# Engineering an antibody against a bacterial DUF6883 protein

The target is a bacterial DUF6883 domain-containing protein, possibly represented here by just one domain.

Target sequence: MKLPNYEQVIVPQKKITAYLLSLTHPDGKSKAKFFLKFGFTVDNWKIMATAFINHAADHELAKIEPSPFGTRYVIEGELITPDGRNPAVRSVWFIATGDDTPRLVSAYPLE

Starting antibody variable domains: VH: QITLKESGPTLVKPTQTLTLTCTFSGFSLSISDISVSWIRQPPGKALEWLALILKNGKKYNNPSLKSRLTVTKDTSKNQVVLTMTNMDPVDTATYYCARYAPPEGFAYWGQGTLVTVSS VL: DIQMTQSPSSLSTSVGDRVTITCRASQGVSHFLAWYQQKPGKAPKLLIYEVDFLASGVASRFSGSGSGTDFTFTISSLQPEDVATYFCQQLKKTPLTFGQGTKLEIK

The two are predicted to dock like this:
């Protein structure tokens, strides 16, 4: 079973540039250290956005967590990285109640 | 620049019905596209969730208050209305409306209105 | 209903100290948890959403962690303006219950 509407996902630029690749974000800096070492860059954030779009398209759902405000979807599998090492990553997506477009919430390494 | 403001009576007698209005301004969005909750806080006490009306119109009431609560949207006035029947002195509290704004949640609150229930 | 239990109920510490507040849910709430700051006479202000994301305009000294039933809110270096009451809230299931609050003071 795959993320609903995975062909129409949104990866917000600020989620990448201000969070996932930000070494100054208090909650994101450990994630930034990870993703930067695999070849992602802030200047070319669209490569990372494409990597997460593909992550949602290439892998099945690991977890579904409903709430009154929407549903949280968890996907686990290899993320295609610029350096080709393709580490295992968890990406988290949200579909808000009354909407059908998944939006990237977070991502981090599988351990 | 999104502003919420609660309005209604500040003094209510026991057994009367309270009607509170949450008015939205500074929005580029219609009231029909937002989710709103009512929350109250008795003086010096914890916050208590009362009701939620989602953007798709689905409603939830705190089961501890059951049929006492009604929440509705008035799209023509850009308002959400809370009605609470059979008021009692224990219902004395500051009443807030708050907007759920994804992805952050309840990021927008009114200033609150104190409602005193007394004979 | 999901009960949210905060500890401690009050805390007095010095400017510059690390502050830790915990919140425990009676049932799993996944990542549907928020933290609020409330100053006397004011509405709650959202600080943290979905456990560990900072709300817009919130200082980086605030952080959150945890999952499921056990959650922690941290102020890395207490500032004078952080004197307030802090609340957690679960958003997994209605009623959307709040913790009882933690009153934070400076010695």
């Amino acid at each position: 079973m795959k993320l609903p509407n995975y062909e129409q996902v949104i990866v917000p630029q600020k989620k990448i540039t201000a969070y996932l690749l930000s070494l100054t974000h208090p909650d994101g800096k450990s994630k930034a250290k990870f993703f930067l070492k695999f070849g992602f860059t802030v200047d070319n954030w669209k490569i990372m956005a494409t990597a997460f779009i593909n992550h949602a398209a290439d892998h099945e759902l690991a977890k579904i967590e409903p709430s009154p405000f929407g549903t949280r979807y968890v996907i686990e599998g290899e993320l295609i990285t610029p350096d080709g090492r393709n580490p295992a990553v968890r990406s988290v997506w949200f579909i808000a109640t009354g909407d059908d477009t998944p939006r990237l919430v977070s991502a981090y390494p599988l351990e | 620049q999104i502003t919420l403001k609660e309005s209604g009576p500040t003094l209510v007698k026991p057994t009367q019905t309270l009607t509170l209005t949450c008015t939205f301004s500074g929005f580029s969005l219609s009231i029909s596209d937002i989710s709103v909750s009512w929350i109250r806080q008795p003086p010096g006490k914890a916050l208590e969730w009362l009701a939620l009306i989602l953007k798709n119109g689905k409603k939830y009431n705190n089961p501890s208050l059951k049929s006492r609560l009604t929440v509705t949207k008035d799209t023509s006035k850009n308002q959400v209305v809370l009605t609470m029947t059979n008021m009692d002195p224990v219902d004395t509290a500051t009443y807030y409306c708050a907007r759920y704004a994804p992805p952050e949640g309840f990021a927008y609150w009114g200033q609150g209105t104190l409602v005193t229930v007394s004979s | 209903d999901i009960q949210m239990t905060q500890s401690p109920s009050s805390l007095s510490t010095s400017v510059g100290d690390r502050v830790t507040i915990t919140c425990r849910a009676s049932q799993g709430v996944s990542h549907f948890l928020a933290w609020y700051q409330q100053k006397p006479g004011k509405a709650p202000k959202l600080l943290i959403y979905e456990v560990d994301f900072l709300a817009s305009g919130v200082a980086s000294r605030f952080s959150g962690s945890g999952s499921g039933t056990d959650f922690t809110f941290t102020i890395s270096s207490l500032q004078p303006e952080d004197v307030a009451t802090y609340f957690c809230q679960q958003l997994k299931k209605t009623p959307l219950t709040f913790g009882q609050g933690t009153k934070l003071e400076i010695k």

The target site includes a loop bearing Pro68 and Phe69, strands carrying Glu65, Arg72, Phe94 and Val105, helical Lys15 and Tyr19, and a loop containing Asp27. Residues are numbered sequentially along each chain. All structures and binding effects below are computed, and experiments would be needed to confirm them.

Each step modifies the reference, the best design so far.

## Step 1

Heavy-chain Phe106Ile + light-chain Thr94Pro makes the modelled interaction much weaker than that of the starting design. Originally, Phe106 rests against target Phe69 and Thr94 grazes target Pro68. The variant cannot be placed reliably, so its contacts offer no explanation, and it is discarded.

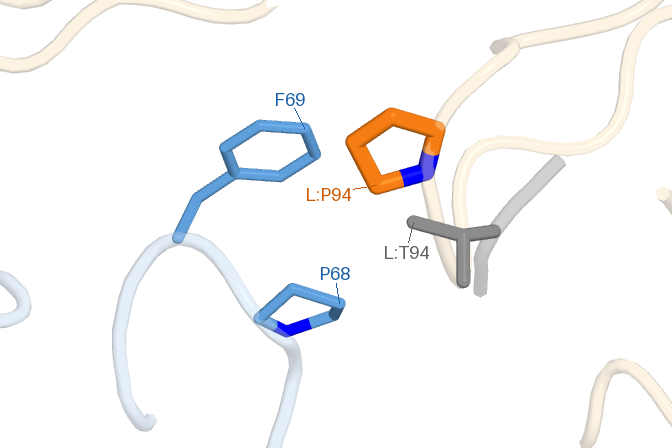
Light-chain Thr94Pro near target Pro68 and Phe69, with the old side chain gray, the new one orange and target residues blue. In every panel, a dashed line is a polar contact in that particular model; the text goes by what most predictions agree on, which may be fewer bonds.

## Step 2

Heavy-chain Tyr100His + light-chain His31Arg + Leu91Glu scores above the reference and replaces it. His100 and Glu91 both preserve packing against target Phe69. Arg31 stays against target Arg72 but trades a hydrogen bond for a normally unfavorable pairing of positive charges.

New packing elsewhere may outweigh that cost: heavy-chain Pro102 reaches target Phe69 and Phe94, and heavy-chain Asn56 meets target Gly98. No single change can be credited.

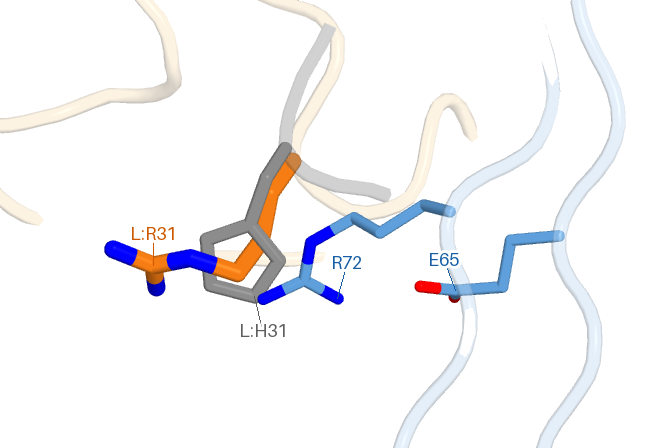
Light-chain His31Arg beside target Glu65 and Arg72.

## Step 3

With heavy-chain Leu52Pro + light-chain Ser30Asp, the model finds binding much less likely, and the reference stands. Ser30 hydrogen-bonds to target Glu65, whereas aspartate probably repels it. Proline loses the leucine's contact with target Phe69 and may distort its loop, since heavy-chain residues 54–56 also release target Thr97 and Gly98.

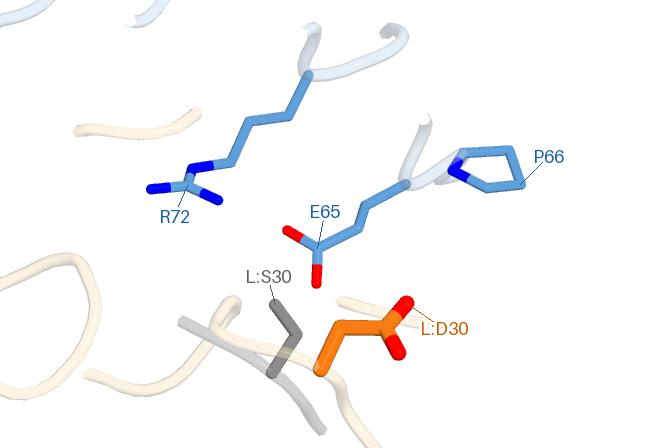
Light-chain Ser30Asp with target Glu65, Pro66 and Arg72.

## Step 4

Heavy-chain Leu29Val + Ser35Val + Phe106Tyr + light-chain Lys93Ser strengthens the modelled interaction, and all are kept. Unlike serine, Val35 packs against target Phe69, a plausible hydrophobic gain, though not one tested alone. Position 29 still lacks steady contact, while 106 and 93 remain marginal. Heavy-chain Lys55 loses its packing with target Gly98.

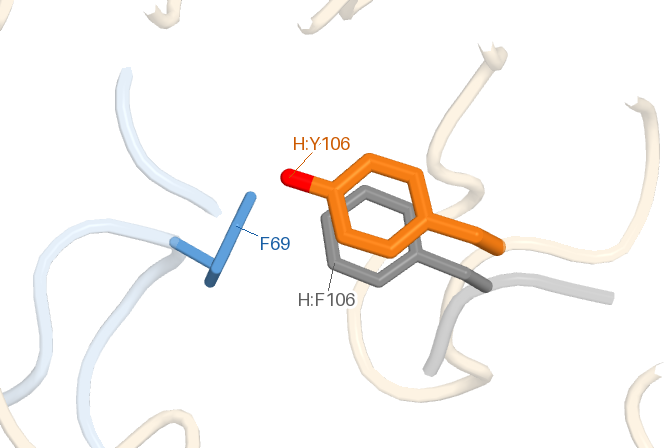
Heavy-chain Phe106Tyr near target Phe69.

## Step 5

Heavy-chain Leu54Glu + Pro102Tyr + light-chain Ser30Arg + Lys92Ile scores far below the reference and is dropped. In the reference, Leu54 touches target Thr97, Pro102 touches target Phe69 and Phe94, and Ser30 and Lys92 hydrogen-bond to target Glu65 and the Pro66 backbone, respectively. Without a dependable structure for the variant, the damage cannot be located.

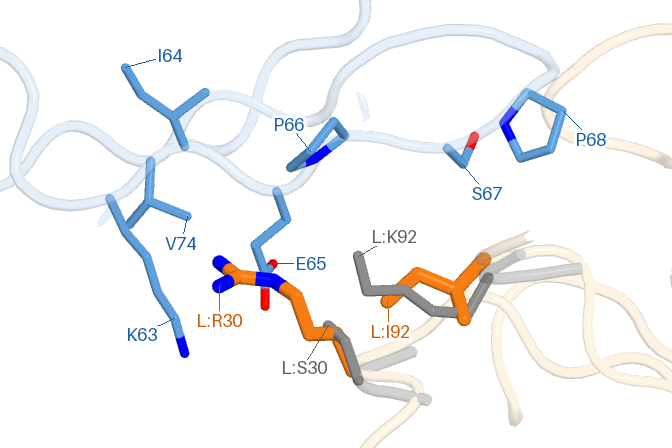
Light-chain Ser30Arg + Lys92Ile, laid onto the reference pose, near target Glu65, Pro66 and Pro68.

## Step 6

Heavy-chain Ala101Val + light-chain Phe53Ile is more likely to bind, by the model, and becomes the reference. Neither residue at 101 makes steady contact. Ile53 keeps the packing with target Tyr19 and exchanges target Ser106 for the more hydrophobic Val105.

The smaller side chain may let its neighbors settle: heavy-chain Pro103 and light-chain Glu50 now reach target Val105, and light-chain Tyr49 hydrogen-bonds to target Lys15. Val101 could also contribute indirectly.

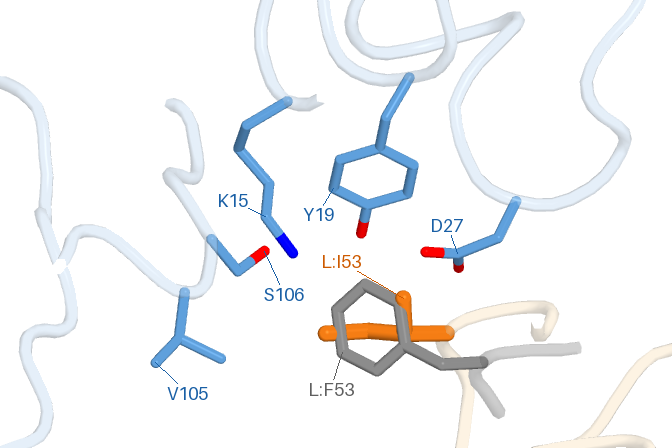
Light-chain Phe53Ile among target Lys15, Tyr19, Val105 and Ser106.

## Step 7

After light-chain Ile53Phe + Glu91Leu, the modelled interaction is much weaker, so neither reversion is kept. The changes replace Ile53, against target Tyr19 and Val105, and Glu91, against target Phe69, and no reliable placement results. Both restored residues made contacts in the starting design, which suggests that their effect depends on the surrounding sequence.

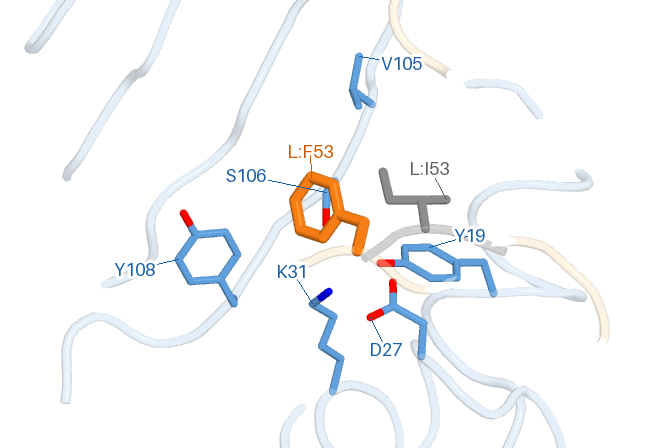
Light-chain Ile53Phe near target Tyr19, Val105 and Tyr108.

## Step 8

Heavy-chain Ser30Pro + Tyr106Phe scores about level with the reference, which is retained. Position 30 has no steady contact in either form, and both rings at 106 only brush target Phe69. The tyrosine hydroxyl introduced in step 4 therefore seems dispensable.

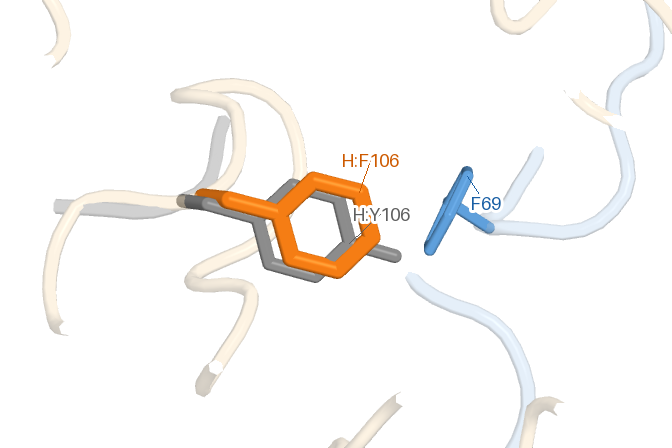
Heavy-chain Tyr106Phe beside target Phe69.

## Step 9

Heavy-chain Val35Asp + light-chain Ile53Glu + Glu91Leu greatly weakens the modelled interaction and is rejected. Asp35 nearly loses the valine's contact with target Phe69, although Leu91 still meets that ring.

Glu53 exchanges hydrophobic packing for a hydrogen bond to target Tyr19 and a salt bridge to target Lys31, but lies near negatively charged target Asp27. The bond from light-chain Tyr49 to target Lys15 also disappears. Repulsion and lost contacts probably outweigh the gains.

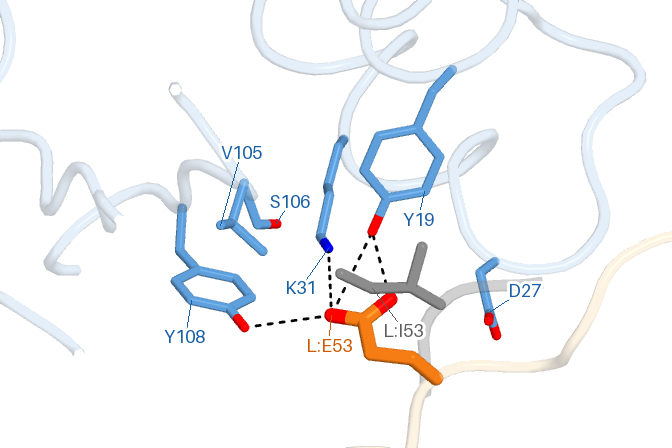
Light-chain Ile53Glu with target Tyr19, Asp27 and Lys31.

## Step 10

Heavy-chain Leu52Val + Pro102Val + light-chain Tyr49Glu scores far below the reference and is set aside. Both valines keep their predecessors' partners. Glu49 swaps the hydrogen bond to target Lys15 for a salt bridge to target Lys14. Meanwhile, heavy-chain Val35 leaves target Phe69 and light-chain Phe32 leaves target Glu65 and Ser67, suggesting a poorer overall fit.

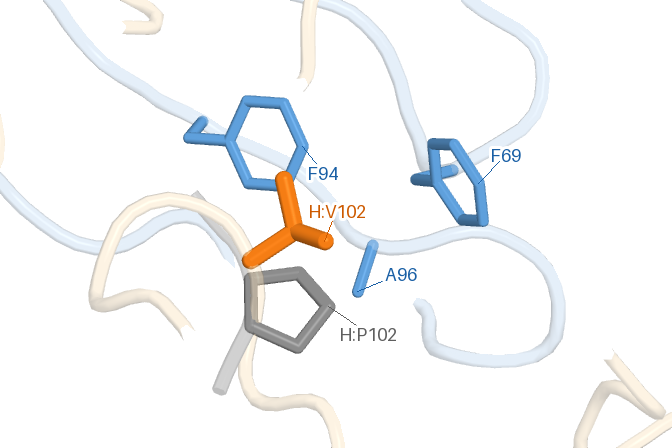
Heavy-chain Pro102Val near target Phe69, Phe94 and Ala96.

## Step 11

With heavy-chain Lys55Tyr + His100Phe + Pro102Ile, predicted binding is much less likely, and the reference holds. The antibody adopts a different pose. Tyr55 packs against target Phe94 and Arg103, whereas lysine skimmed target residues 97–99. Phe100 retains only a glancing contact with target Phe69, and Ile102 leaves that ring to lie against target Arg72, Phe94 and Val105. The bulkier side chains may not fit the original arrangement.

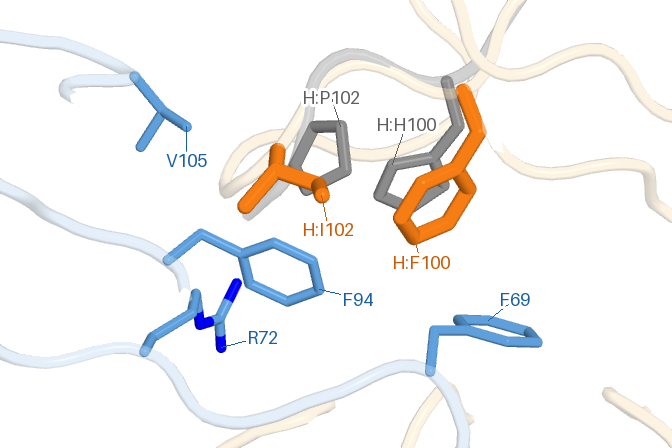
Heavy-chain His100Phe + Pro102Ile near target Phe69, Arg72, Phe94 and Val105, with the reference laid onto the new pose.

## Step 12

Heavy-chain Val29Leu + His100Tyr + light-chain Arg31His + Ile53His weakens the modelled interaction and is not adopted. Position 29 still makes no steady contact, and Tyr100 still meets target Phe69. His31 replaces the like-charge pairing with a hydrogen bond to target Arg72, while His53 keeps target Tyr19 and hydrogen-bonds to target Lys15 and the Val105 backbone.

However, heavy-chain Pro102 loses target Phe69 and Phe94, and Pro103 loses target Val105. That packing may be worth more than the added hydrogen bonds.

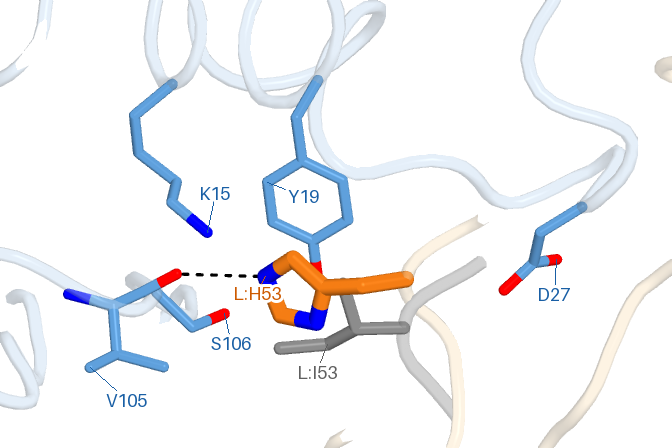
Light-chain Ile53His among target Lys15, Tyr19 and Val105.

## Step 13

Heavy-chain His100Met + Pro103Leu + light-chain Lys92Val is far less likely to bind, by the model, and is discarded. The original residues engage target Phe69, the Phe94–Val105 patch and the Pro66 backbone, respectively. The variant's position is too uncertain to show which contact fails.

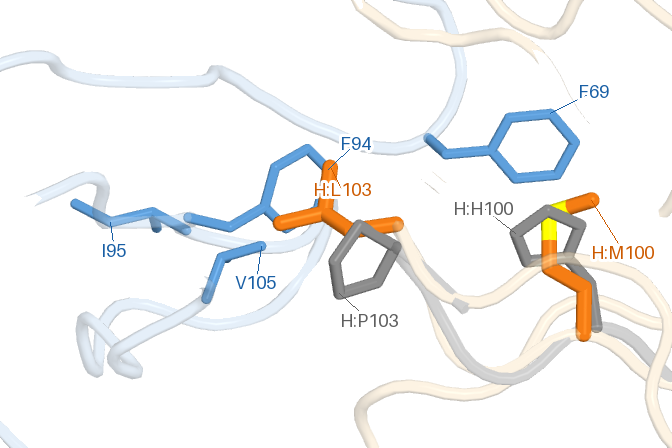
Heavy-chain His100Met + Pro103Leu, laid onto the reference pose, near target Phe69, Phe94 and Val105.

## Step 14

Heavy-chain Leu52Ile + Leu54Phe + light-chain Phe32Asp + Tyr49Phe scores far below the reference, which remains. Ile52 keeps target Phe69, and Phe54 extends from target Thr97 to Pro68 and Phe69 as well. Asp32 forms a salt bridge to target Arg72 but gives up the ring's broad packing across target Glu65, Ser67 and Arg72. Phe49 lacks the hydroxyl that bonded to target Lys15. These light-chain losses plausibly dominate.

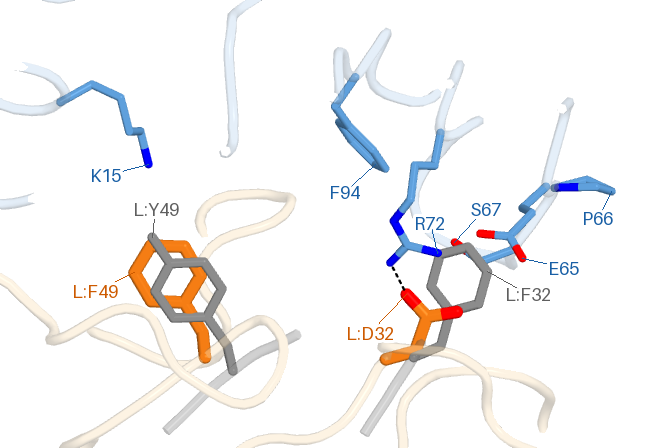
Light-chain Phe32Asp + Tyr49Phe with target Lys15, Glu65, Ser67 and Arg72.

## Step 15

Heavy-chain Asn56Ser + Tyr106Gly + light-chain Phe32Trp + Lys92Ser gives a much weaker modelled interaction and is dropped. Trp32 packs more widely than phenylalanine and hydrogen-bonds to the target backbone. Yet Ser56 and Gly106 lack steady contacts, and light-chain positions 30, 49 and 92 lose their hydrogen bonds to target Glu65, Lys15 and Pro66. One enriched position apparently cannot offset scattered losses.

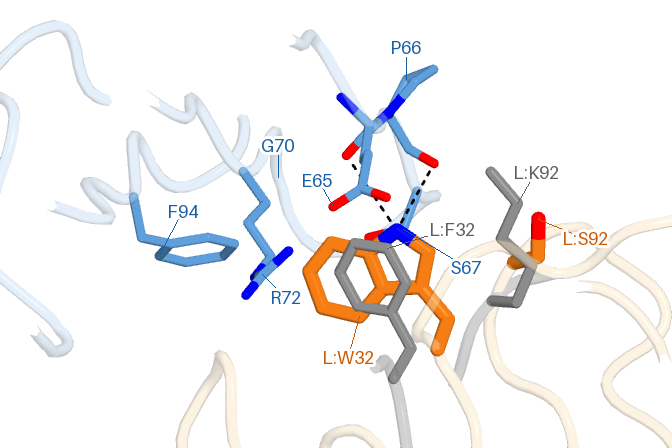
Light-chain Phe32Trp + Lys92Ser near target Glu65, Pro66, Arg72 and Phe94.

## Step 16

Heavy-chain His100Phe + light-chain Ile53Glu scores far below the reference and is not kept. Phe100 preserves contact with target Phe69, but heavy-chain Val35 and light-chain Glu91 lose theirs. As in step 9, Glu53 trades packing for bonds to target Tyr19 and Lys31 while approaching target Asp27. Either disturbed packing or charge repulsion could be responsible.

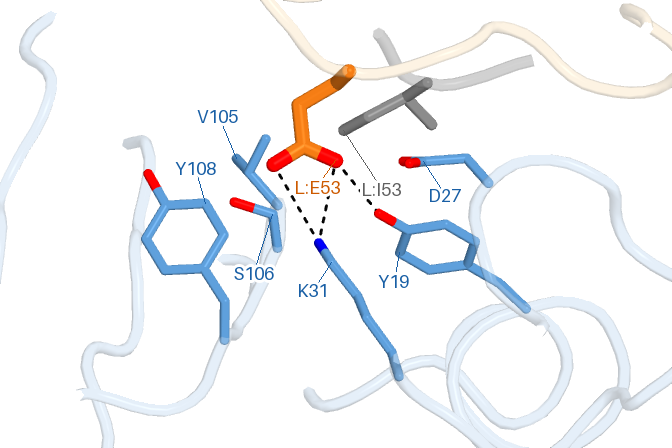
Light-chain Ile53Glu beside target Tyr19, Asp27, Lys31 and Val105.

## The resulting design

The best design is the reference from step 6, which scores far above the start and has a confidently predicted interface. It carries heavy-chain Leu29Val + Ser35Val + Tyr100His + Ala101Val + Phe106Tyr and light-chain His31Arg + Phe53Ile + Leu91Glu + Lys93Ser.

Final sequence: VH: QITLKESGPTLVKPTQTLTLTCTFSGFSVSISDIVVSWIRQPPGKALEWLALILKNGKKYNNPSLKSRLTVTKDTSKNQVVLTMTNMDPVDTATYYCARHVPPEGYAYWGQGTLVTVSS VL: DIQMTQSPSSLSTSVGDRVTITCRASQGVSRFLAWYQQKPGKAPKLLIYEVDILASGVASRFSGSGSGTDFTFTISSLQPEDVATYFCQQEKSTPLTFGQGTKLEIK

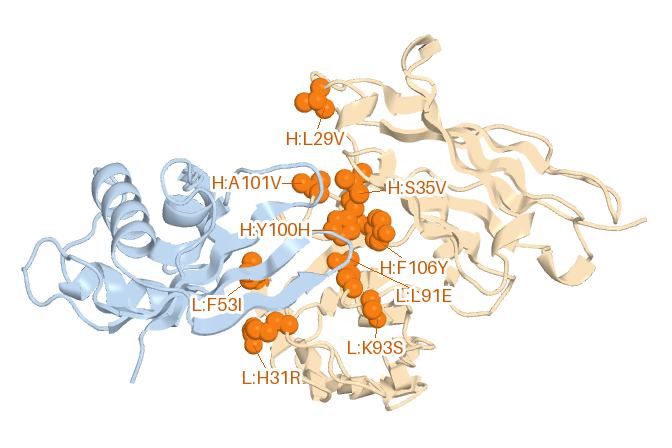
The final complex, with the target pale blue, the antibody pale orange and side chains that differ from the start as orange spheres.

## What this target wants

The predictions favor enclosing target Phe69 with heavy-chain Val35, Leu52, His100 and Pro102 and light-chain Glu91 and Leu96, a mostly nonpolar group of modest size. Compact heavy-chain Pro102 and Pro103 cover the target's Phe94–Val105 patch, and aliphatic light-chain Ile53 spans target Tyr19 and Val105.

On the light chain, they also favor an aromatic ring at 32 against target Arg72, which forms a salt bridge with the antibody's Glu50. Neutral hydroxyls at 30 and 49 suit target Glu65 and Lys15, and Lys92 bonds to the target Pro66 backbone.

Because changes came in groups, individual preferences remain inferences. Still, the predictions argue against acids near target Glu65 or Asp27, larger rings at heavy-chain 100, replacing heavy-chain Pro102 or Pro103, and buying a hydrogen bond or salt bridge at the expense of established packing.